# Swapping side chains on a nanobody against a plasmid stabilization protein

The target, a plasmid stabilization protein from an unclassified Mesorhizobium (possibly one domain of it): MPRVGWSRDALDDLDEAIAHIGFDAPKSAHLVLDRIEAAVDLLAETPAGRMGRVSGTHEWHVRQTPYIIAYSLTDETLNILRVIHGARDWPEGEWRAE

The starting nanobody, numbered sequentially rather than by an antibody scheme: EVQLVESGGGLVQPGGSLRLSCAASGVTSKIYVVGWFRQAPGKGREFVATHLSEKFGGRTNYADSVKGRFTISRDNAGNSVYLQMNSLRAEDTAVYYCLFILKSLPGGSGQYNYWGQGTQVTVSS

Backbone model:
């Protein structure tokens, strides 16, 4: 069973990305969402207990998009922490790329 | 092919209400996002409201200018989205467009982002 949680910050990031669809790339918006969904599904398929808990924050580049997923794995749950546009400034030190 | 049919626009006095509808036919894949955008004369298209699929948290989101006055809703069985607009103001005057963003299908038509034709909302005393 996939156990995926979205933080409030990650949902705000998604809302912001979608609200700007009419300005940036309206004809390819579905591709971005396809690739984010596929990345989340791939990350969720990593068994939570396969290697024990993985502490800390990790990042995943969503292929062929400017988006980065910041996430953590806890207690058999994939926690989506942020969905960050790579060209956008984000708060320094709140998470780090790995 | 997906076709969108919008309705519900019109002329209304300030403080009045309108309900916009957008019905999609021909939908053959998952709907990621439904929403409403608007464009006032001489301005760019601006965000009004969105409703995300459960895969993306099922969240509704509103532009600050309409929050508390407008409500987006969706009839999943009918592939319809609605915008209830209350306490209308002159600055809400615009052409309103519905938006559907669908998941891509292998071998599909290649078009998965759909905008309605637009429906005029005019708020004038």
């Amino acid at each position: 069973m996939p156990r995926v949680g979205w933080s409030r910050d990650a949902l705000d990031d998604l809302d912001e990305a979608i609200a700007h669809i009419g300005f940036d790339a309206p004809k390819s918006a579905h591709l971005v969402l396809d690739r984010i969904e596929a990345a989340v599904d791939l990350l969720a398929e990593t068994p939570a207990g396969r290697m024990g808990r993985v502490s800390g924050t990790h990042e995943w580049h969503v292929r062929q998009t400017p988006y980065i997923i910041a996430y953590s794995l806890t207690d058999e749950t994939l926690n989506i922490l942020r969905v960050i546009h790579g060209a956008r400034d984000w708060p320094e030190g709140e998470w780090r790329a790995e | 092919e997906v076709q969108l049919v919008e309705s519900g626009g019109g002329l209304v006095q300030p403080g009045g209400s309108l309900r916009l509808s957008c019905a999609a036919s021909g939908v053959t894949s998952k709907i990621y996002v439904v929403g409403w955008f608007r464009q006032a004369p001489g301005k760019g298209r601006e965000f009004v409201a969105t409703h995300l699929s459960e895969k993306f948290g099922g969240r509704t989101n509103y532009a600050d200018s309409v929050k508390g006055r407008f409500t987006i809703s969706r009839d999943n069985a009918g592939n319809s989205v609605y915008l209830q607009m209350n306490s209308l103001r002159a600055e809400d005057t615009a052409v309103y467009y519905c938006l559907f963003i669908l998941k891509s299908l292998p071998g599909g038509s290649g078009q998965y982002n759909y905008w309605g034709q637009g429906t005029q909302v005019t708020v004038s005393s």

Every structure and outcome here came from computational prediction, with nothing measured in an assay.

1. The way I saw it, Asn113Phe was a large loss for predicted binding. In the binder's CDR3, Asn113 had hydrogen-bonded to the target's His30 and to the backbone of Pro26, Lys27 and His30. Phenylalanine has no polar side-chain atoms to do that job, and the variant could not be placed reliably.

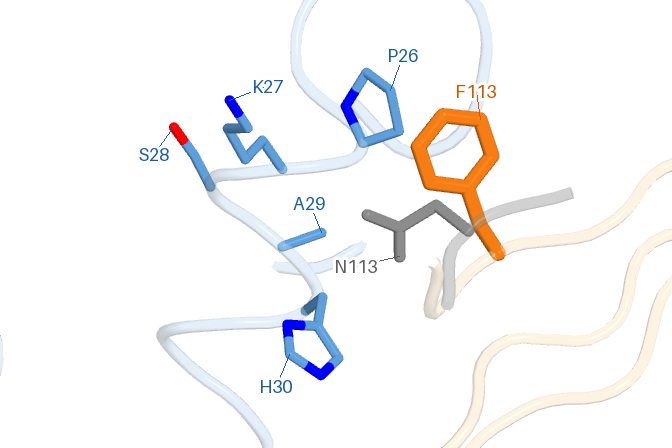
Asn113Phe near the target's Pro26, Lys27 and His30, with the old side chain gray, the new one orange and target residues blue. These views use one predicted model apiece and draw its polar contacts as dashes; only those that persist from model to model count as bonds in the text.

2. With Tyr32Lys in CDR1, the binder was predicted to bind less readily. Tyrosine had lain against the target's Leu33, Asp34 and Glu37, hydrogen-bonding to both acids. Lysine formed salt bridges with them and still touched Leu33, but the binder's Lys30 lost its own bridge to Glu37. Matching charges apparently did not make up for the ring's broad surface.

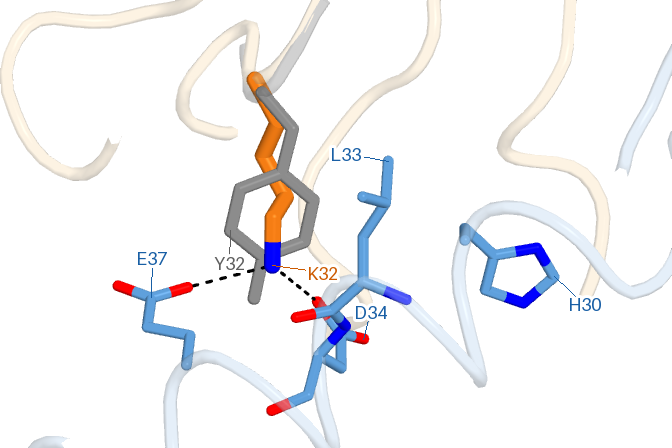
Tyr32Lys beside the target's Leu33, Asp34 and Glu37.

3. The Phe56Ile variant was modelled as a far worse binder than the incumbent. This CDR2 phenylalanine had nestled among the target's Trp6, Leu14, Leu33 and Glu37, spanning a strand and two helices. Isoleucine is hydrophobic too, yet no dependable complex emerged, suggesting that size and shape mattered.

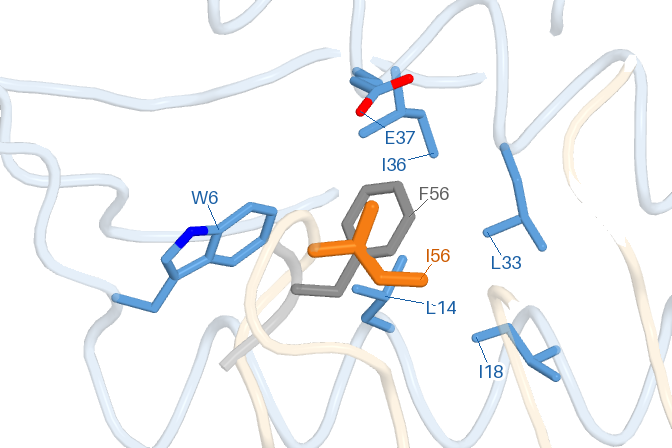
Phe56Ile among the target's Trp6, Leu14, Leu33 and Glu37.

4. With Lys55Arg in place, predicted binding stayed about level. The CDR2 lysine had rested against the target's Glu37 and formed a salt bridge with Asp41. Arginine kept both contacts and added a bridge to Glu37, to no evident benefit, so the lysine stayed.

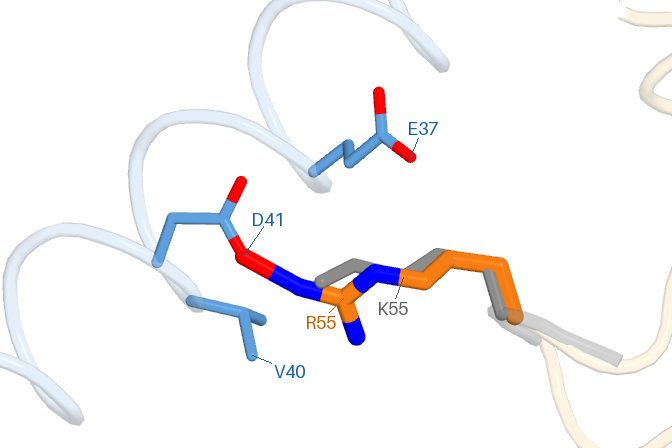
Lys55Arg next to the target's Glu37 and Asp41.

5. Leu52Phe was a gain for predicted binding, and the variant became the incumbent. In CDR2, leucine had touched the target's Leu14 and Ile18, whereas phenylalanine lay along Leu11, Leu14 and Asp15. The binder's Phe37 picked up the target's Ile18, its Phe47 moved from Ala19 to Asp15, and its Thr50 hydrogen-bonded to Asp15. A closer fit along this helix seemingly outweighed the loss of salt bridges from the binder's Arg59 to Asp12 and Asp15.

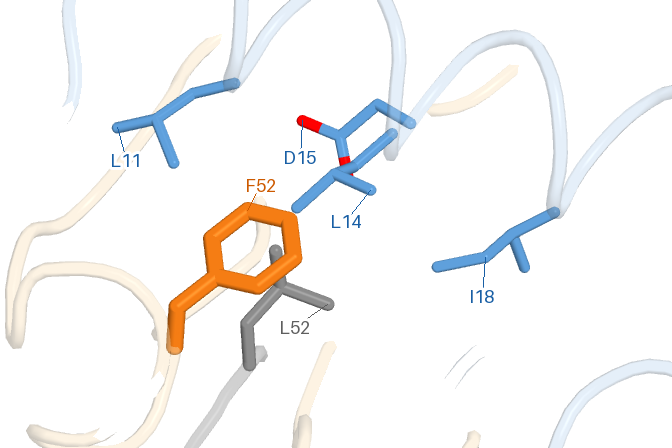
Leu52Phe alongside the target's Leu11, Leu14, Asp15 and Ile18.

6. Given Phe56Val, the binder was expected to bind far less readily. In the new incumbent, Phe56 also reached the target's Ile36, besides Trp6, Leu14, Leu33 and Glu37. Valine was probably too short to fill that space, and the prediction settled on no trustworthy arrangement.

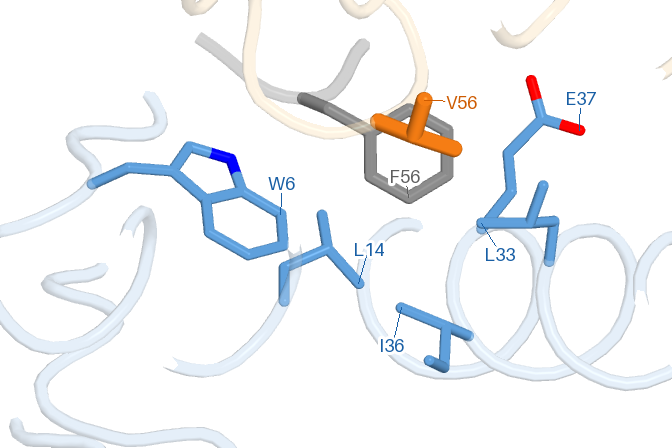
Phe56Val amid the target's Trp6, Leu14, Leu33, Ile36 and Glu37.

7. The Phe56Asn variant came out as a much worse predicted binder than the incumbent, again without a reliable placement. A small polar amide would give up the ring's contact with the target's Trp6, Leu14, Leu33 and Ile36 while finding few hydrogen-bond partners among them.

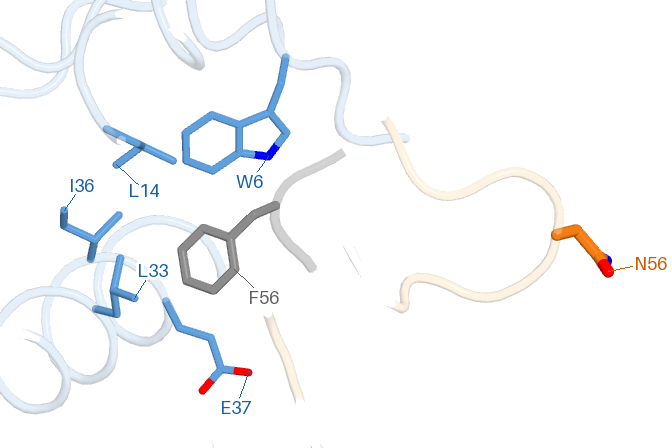
Phe56Asn, laid onto the earlier design's pose, with the target's Trp6, Leu14, Leu33 and Ile36.

8. With Lys103Arg in CDR3, computed binding held roughly steady. Both side chains formed a salt bridge with the target's Glu37, so either positive group appeared to serve. The incumbent kept its lysine.

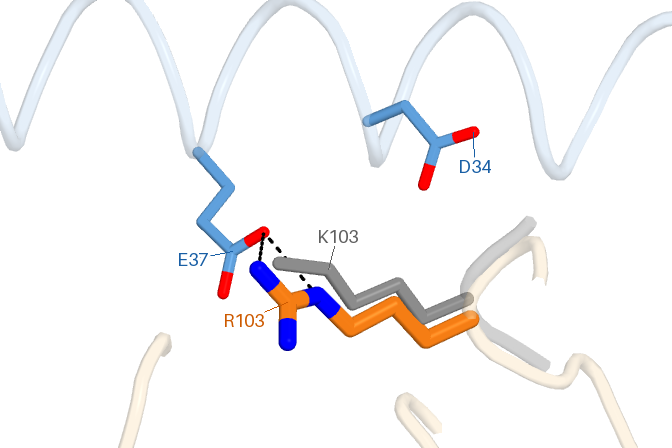
Lys103Arg near the target's Asp34 and Glu37.

9. I read Tyr112Glu as a loss for predicted binding. The CDR3 tyrosine had leaned on the target's His30, and glutamate still touched it, though presumably less well than a ring could. Farther off, the binder's Arg59 regained its salt bridges, but its Val33 and Phe37 lost the target's Ile18, so the cost may not have been purely local.

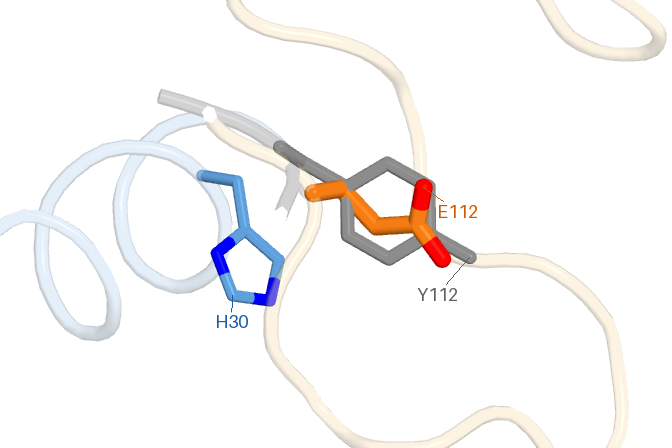
Tyr112Glu beside the target's His30.

10. Carrying Asn113Tyr, the binder was predicted to bind less readily. Asparagine's hydrogen bonds to the target's His30 and nearby backbone disappeared, and tyrosine merely rested against Pro26 and Lys27 as the nanobody shifted position. Together with the phenylalanine result, this suggested a spot suited to a compact hydrogen-bonding group.

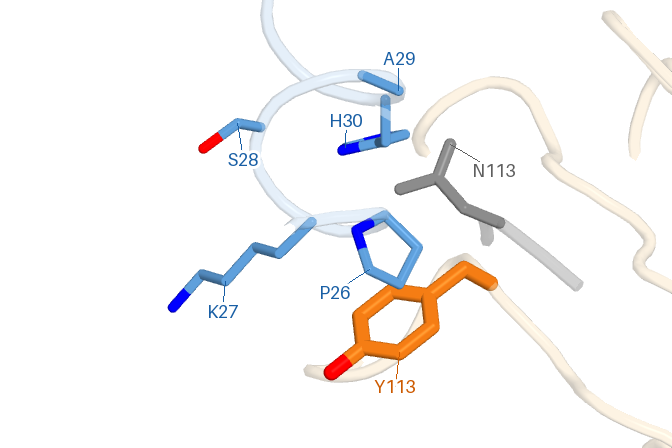
Asn113Tyr by the target's Pro26, Lys27, Ala29 and His30.

11. In the model, the Phe56Leu variant was a worse binder than the incumbent. Leucine held on to the target's Leu33 and Glu37 but missed Trp6, Leu14 and Ile36, covering only part of the ring's footprint. The binder's Phe47 and Thr50 also let go of the target's Asp15.

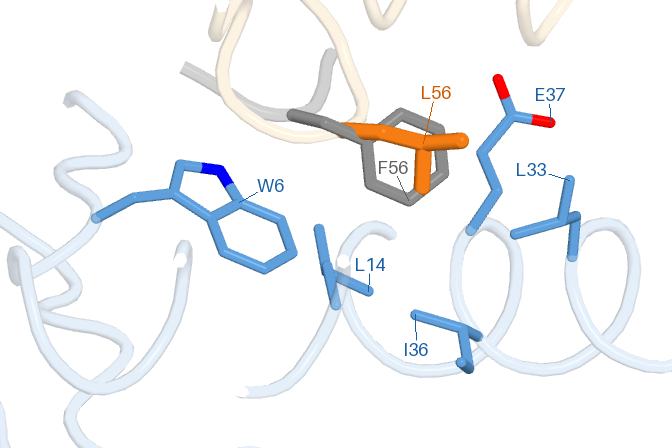
Phe56Leu among the target's Trp6, Leu14, Leu33, Ile36 and Glu37.

12. With Phe56Ile in place, this time alongside Phe52, predicted binding fell steeply. As before, no credible complex formed. The added ring in CDR2 evidently could not compensate for losing the one that reached from the target's Trp6 to Leu33 and Ile36.

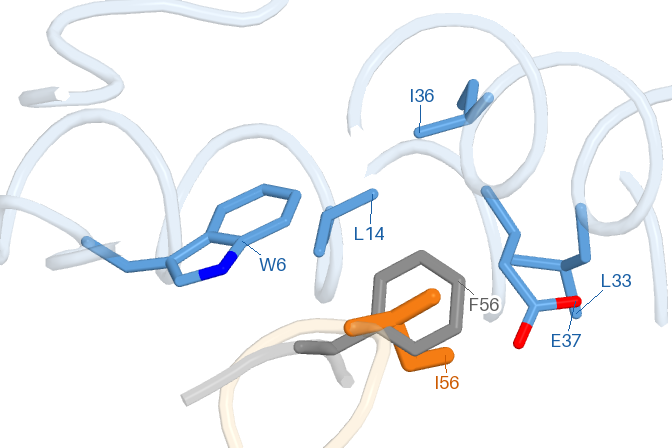
Phe56Ile with the target's Trp6, Leu14, Leu33 and Ile36.

13. Phe56Met was a large loss for predicted binding. Methionine retained the target's Trp6 and Leu14 but gave up Leu33, Ile36 and Glu37, and the binder's Tyr62 lost a backbone hydrogen bond to Arg8. Leucine had kept one side of the pocket and methionine the other, which suggested that the ring's value lay in spanning both.

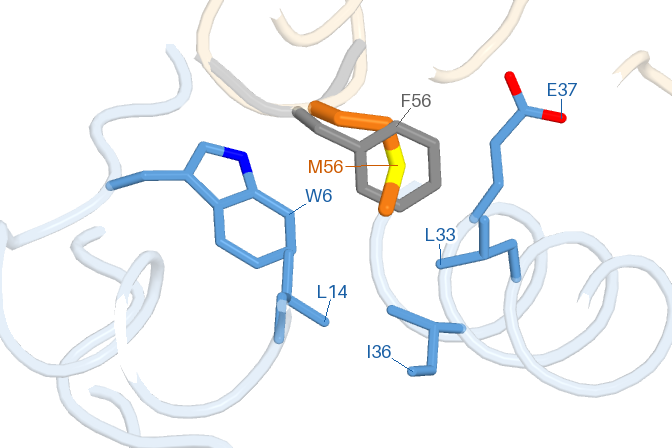
Phe56Met amid the target's Trp6, Leu14, Leu33, Ile36 and Glu37.

14. With Val33Ile in CDR1, the binder was expected to bind less readily. Isoleucine kept valine's contact with the target's Ile18 and added Leu33. However, the binder's Phe37 lost Ile18 and Ala19, and its Phe47 lost Asp15. The extra bulk may have nudged the framework off that helix, a cost that Arg59's restored salt bridges did not cover.

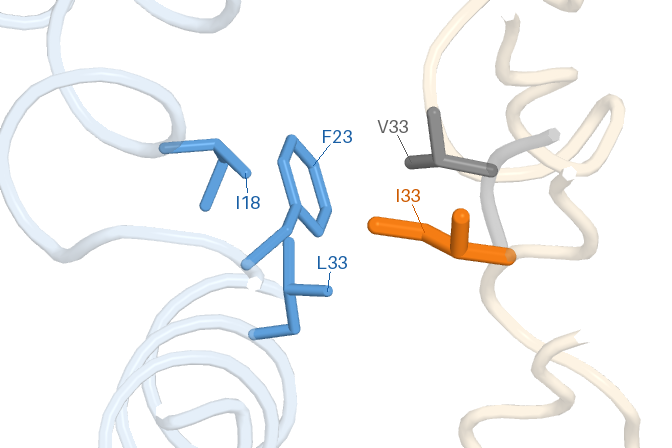
Val33Ile near the target's Ile18, Phe23 and Leu33.

15. The Ile101Glu variant was a far worse predicted binder than the incumbent and could not be positioned with confidence. This CDR3 isoleucine had sat against the target's Ile18, Ala29, His30 and Leu33. Burying a negative charge on that mostly nonpolar surface was probably too costly.

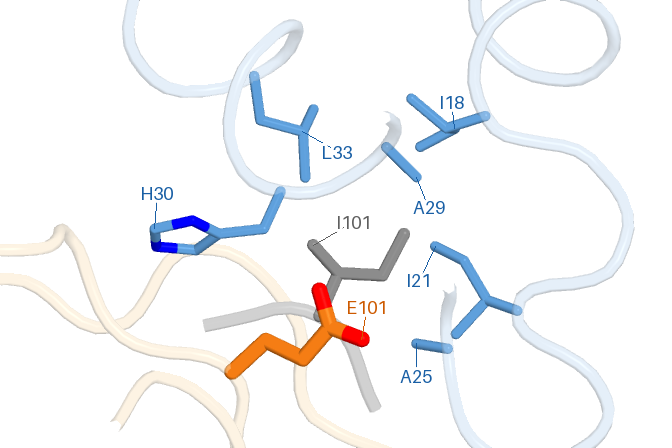
Ile101Glu among the target's Ile18, Ala29, His30 and Leu33.

16. With Leu99Thr in CDR3, modelled binding dropped. Leucine had only grazed the target's Ile18, while threonine touched Phe23 in a shifted complex. The binder's Phe37 traded Ile18 and Ala19 for Phe23, and its Val33 lost Ile18. Despite its slight contact, leucine may have supported the neighbours that set the binding angle.

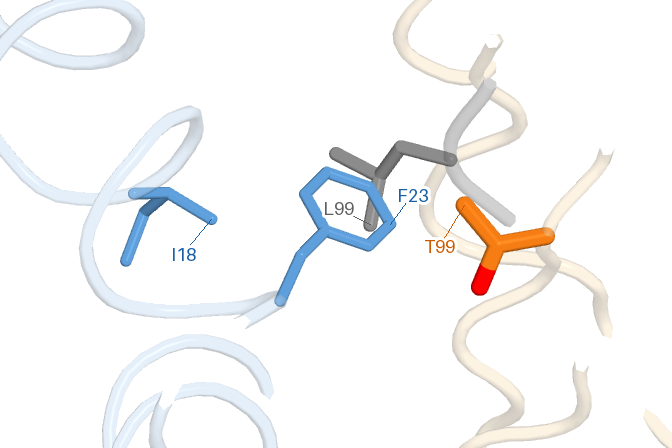
Leu99Thr near the target's Ile18 and Phe23.

17. Ser29Gly counted as a gain for predicted binding and was carried forward. Neither residue at this CDR1 position touched the target consistently. The binder's Phe52 gained the target's Ile18, while its Val33 lost Ile18 and its Ile101 lost Ala29. Glycine may have let the loop relax, but the contacts did not explain the improvement.

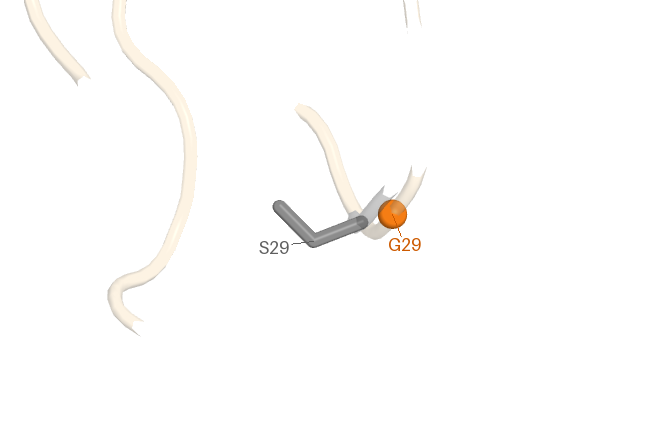
Ser29Gly, with no target residue close enough to be drawn.

18. Given Lys55Ser, the binder was predicted to bind more readily, and the swap was kept. Lysine's salt bridge to the target's Asp41 and its backbone hydrogen bond to Trp6 both went. Serine stayed against Glu37 and hydrogen-bonded to it. Since arginine's extra bridge had not helped either, a short polar side chain may have suited this spot better than a long, flexible, charged one.

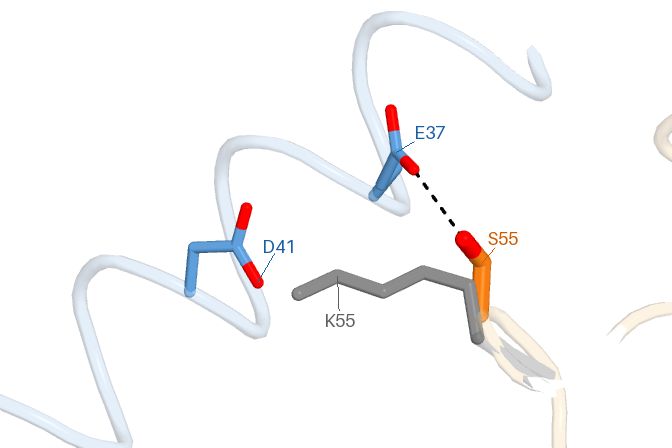
Lys55Ser next to the target's Glu37 and Asp41.

The best design combined Ser29Gly + Leu52Phe + Lys55Ser. Its modelled interface was confident, and its predicted binding was far better than that of the starting nanobody.

Its sequence: EVQLVESGGGLVQPGGSLRLSCAASGVTGKIYVVGWFRQAPGKGREFVATHFSESFGGRTNYADSVKGRFTISRDNAGNSVYLQMNSLRAEDTAVYYCLFILKSLPGGSGQYNYWGQGTQVTVSS

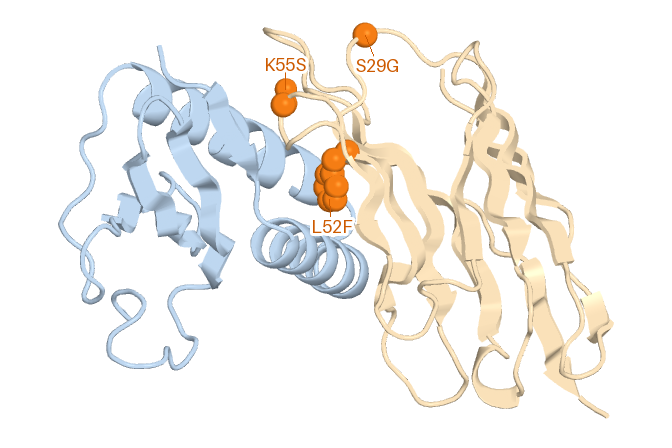
The whole final complex, with the target pale blue, the binder pale orange and the side chains that differ from the start as orange spheres.

For this target, the predictions favored a binder that filled the hydrophobic surface along and between two helices. That meant Phe56 reaching the target's Trp6, Leu14, Leu33 and Ile36, Phe52 lying along Leu11, Leu14 and Ile18, and a nonpolar Ile101 against Ile18 and Leu33. Position 56 was especially demanding, as every replacement tried there lowered predicted binding.

Around that core, they favored the binder's Tyr32 against the target's Asp34 and Glu37, and its Tyr112 and hydrogen-bonding Asn113 at His30. Facing the target's Glu37, serine did best at binder position 55, while lysine or arginine served at 103. Glycine was preferred at binder position 29, for reasons that remained unclear.

The changes to avoid in the binder, by these predictions, were a ring at 113, an acid at 101 or 112, lysine at 32, a bulkier residue at 33 and threonine at 99. Extra salt bridges were a poor guide, since several variants gained them and did no better or fared worse.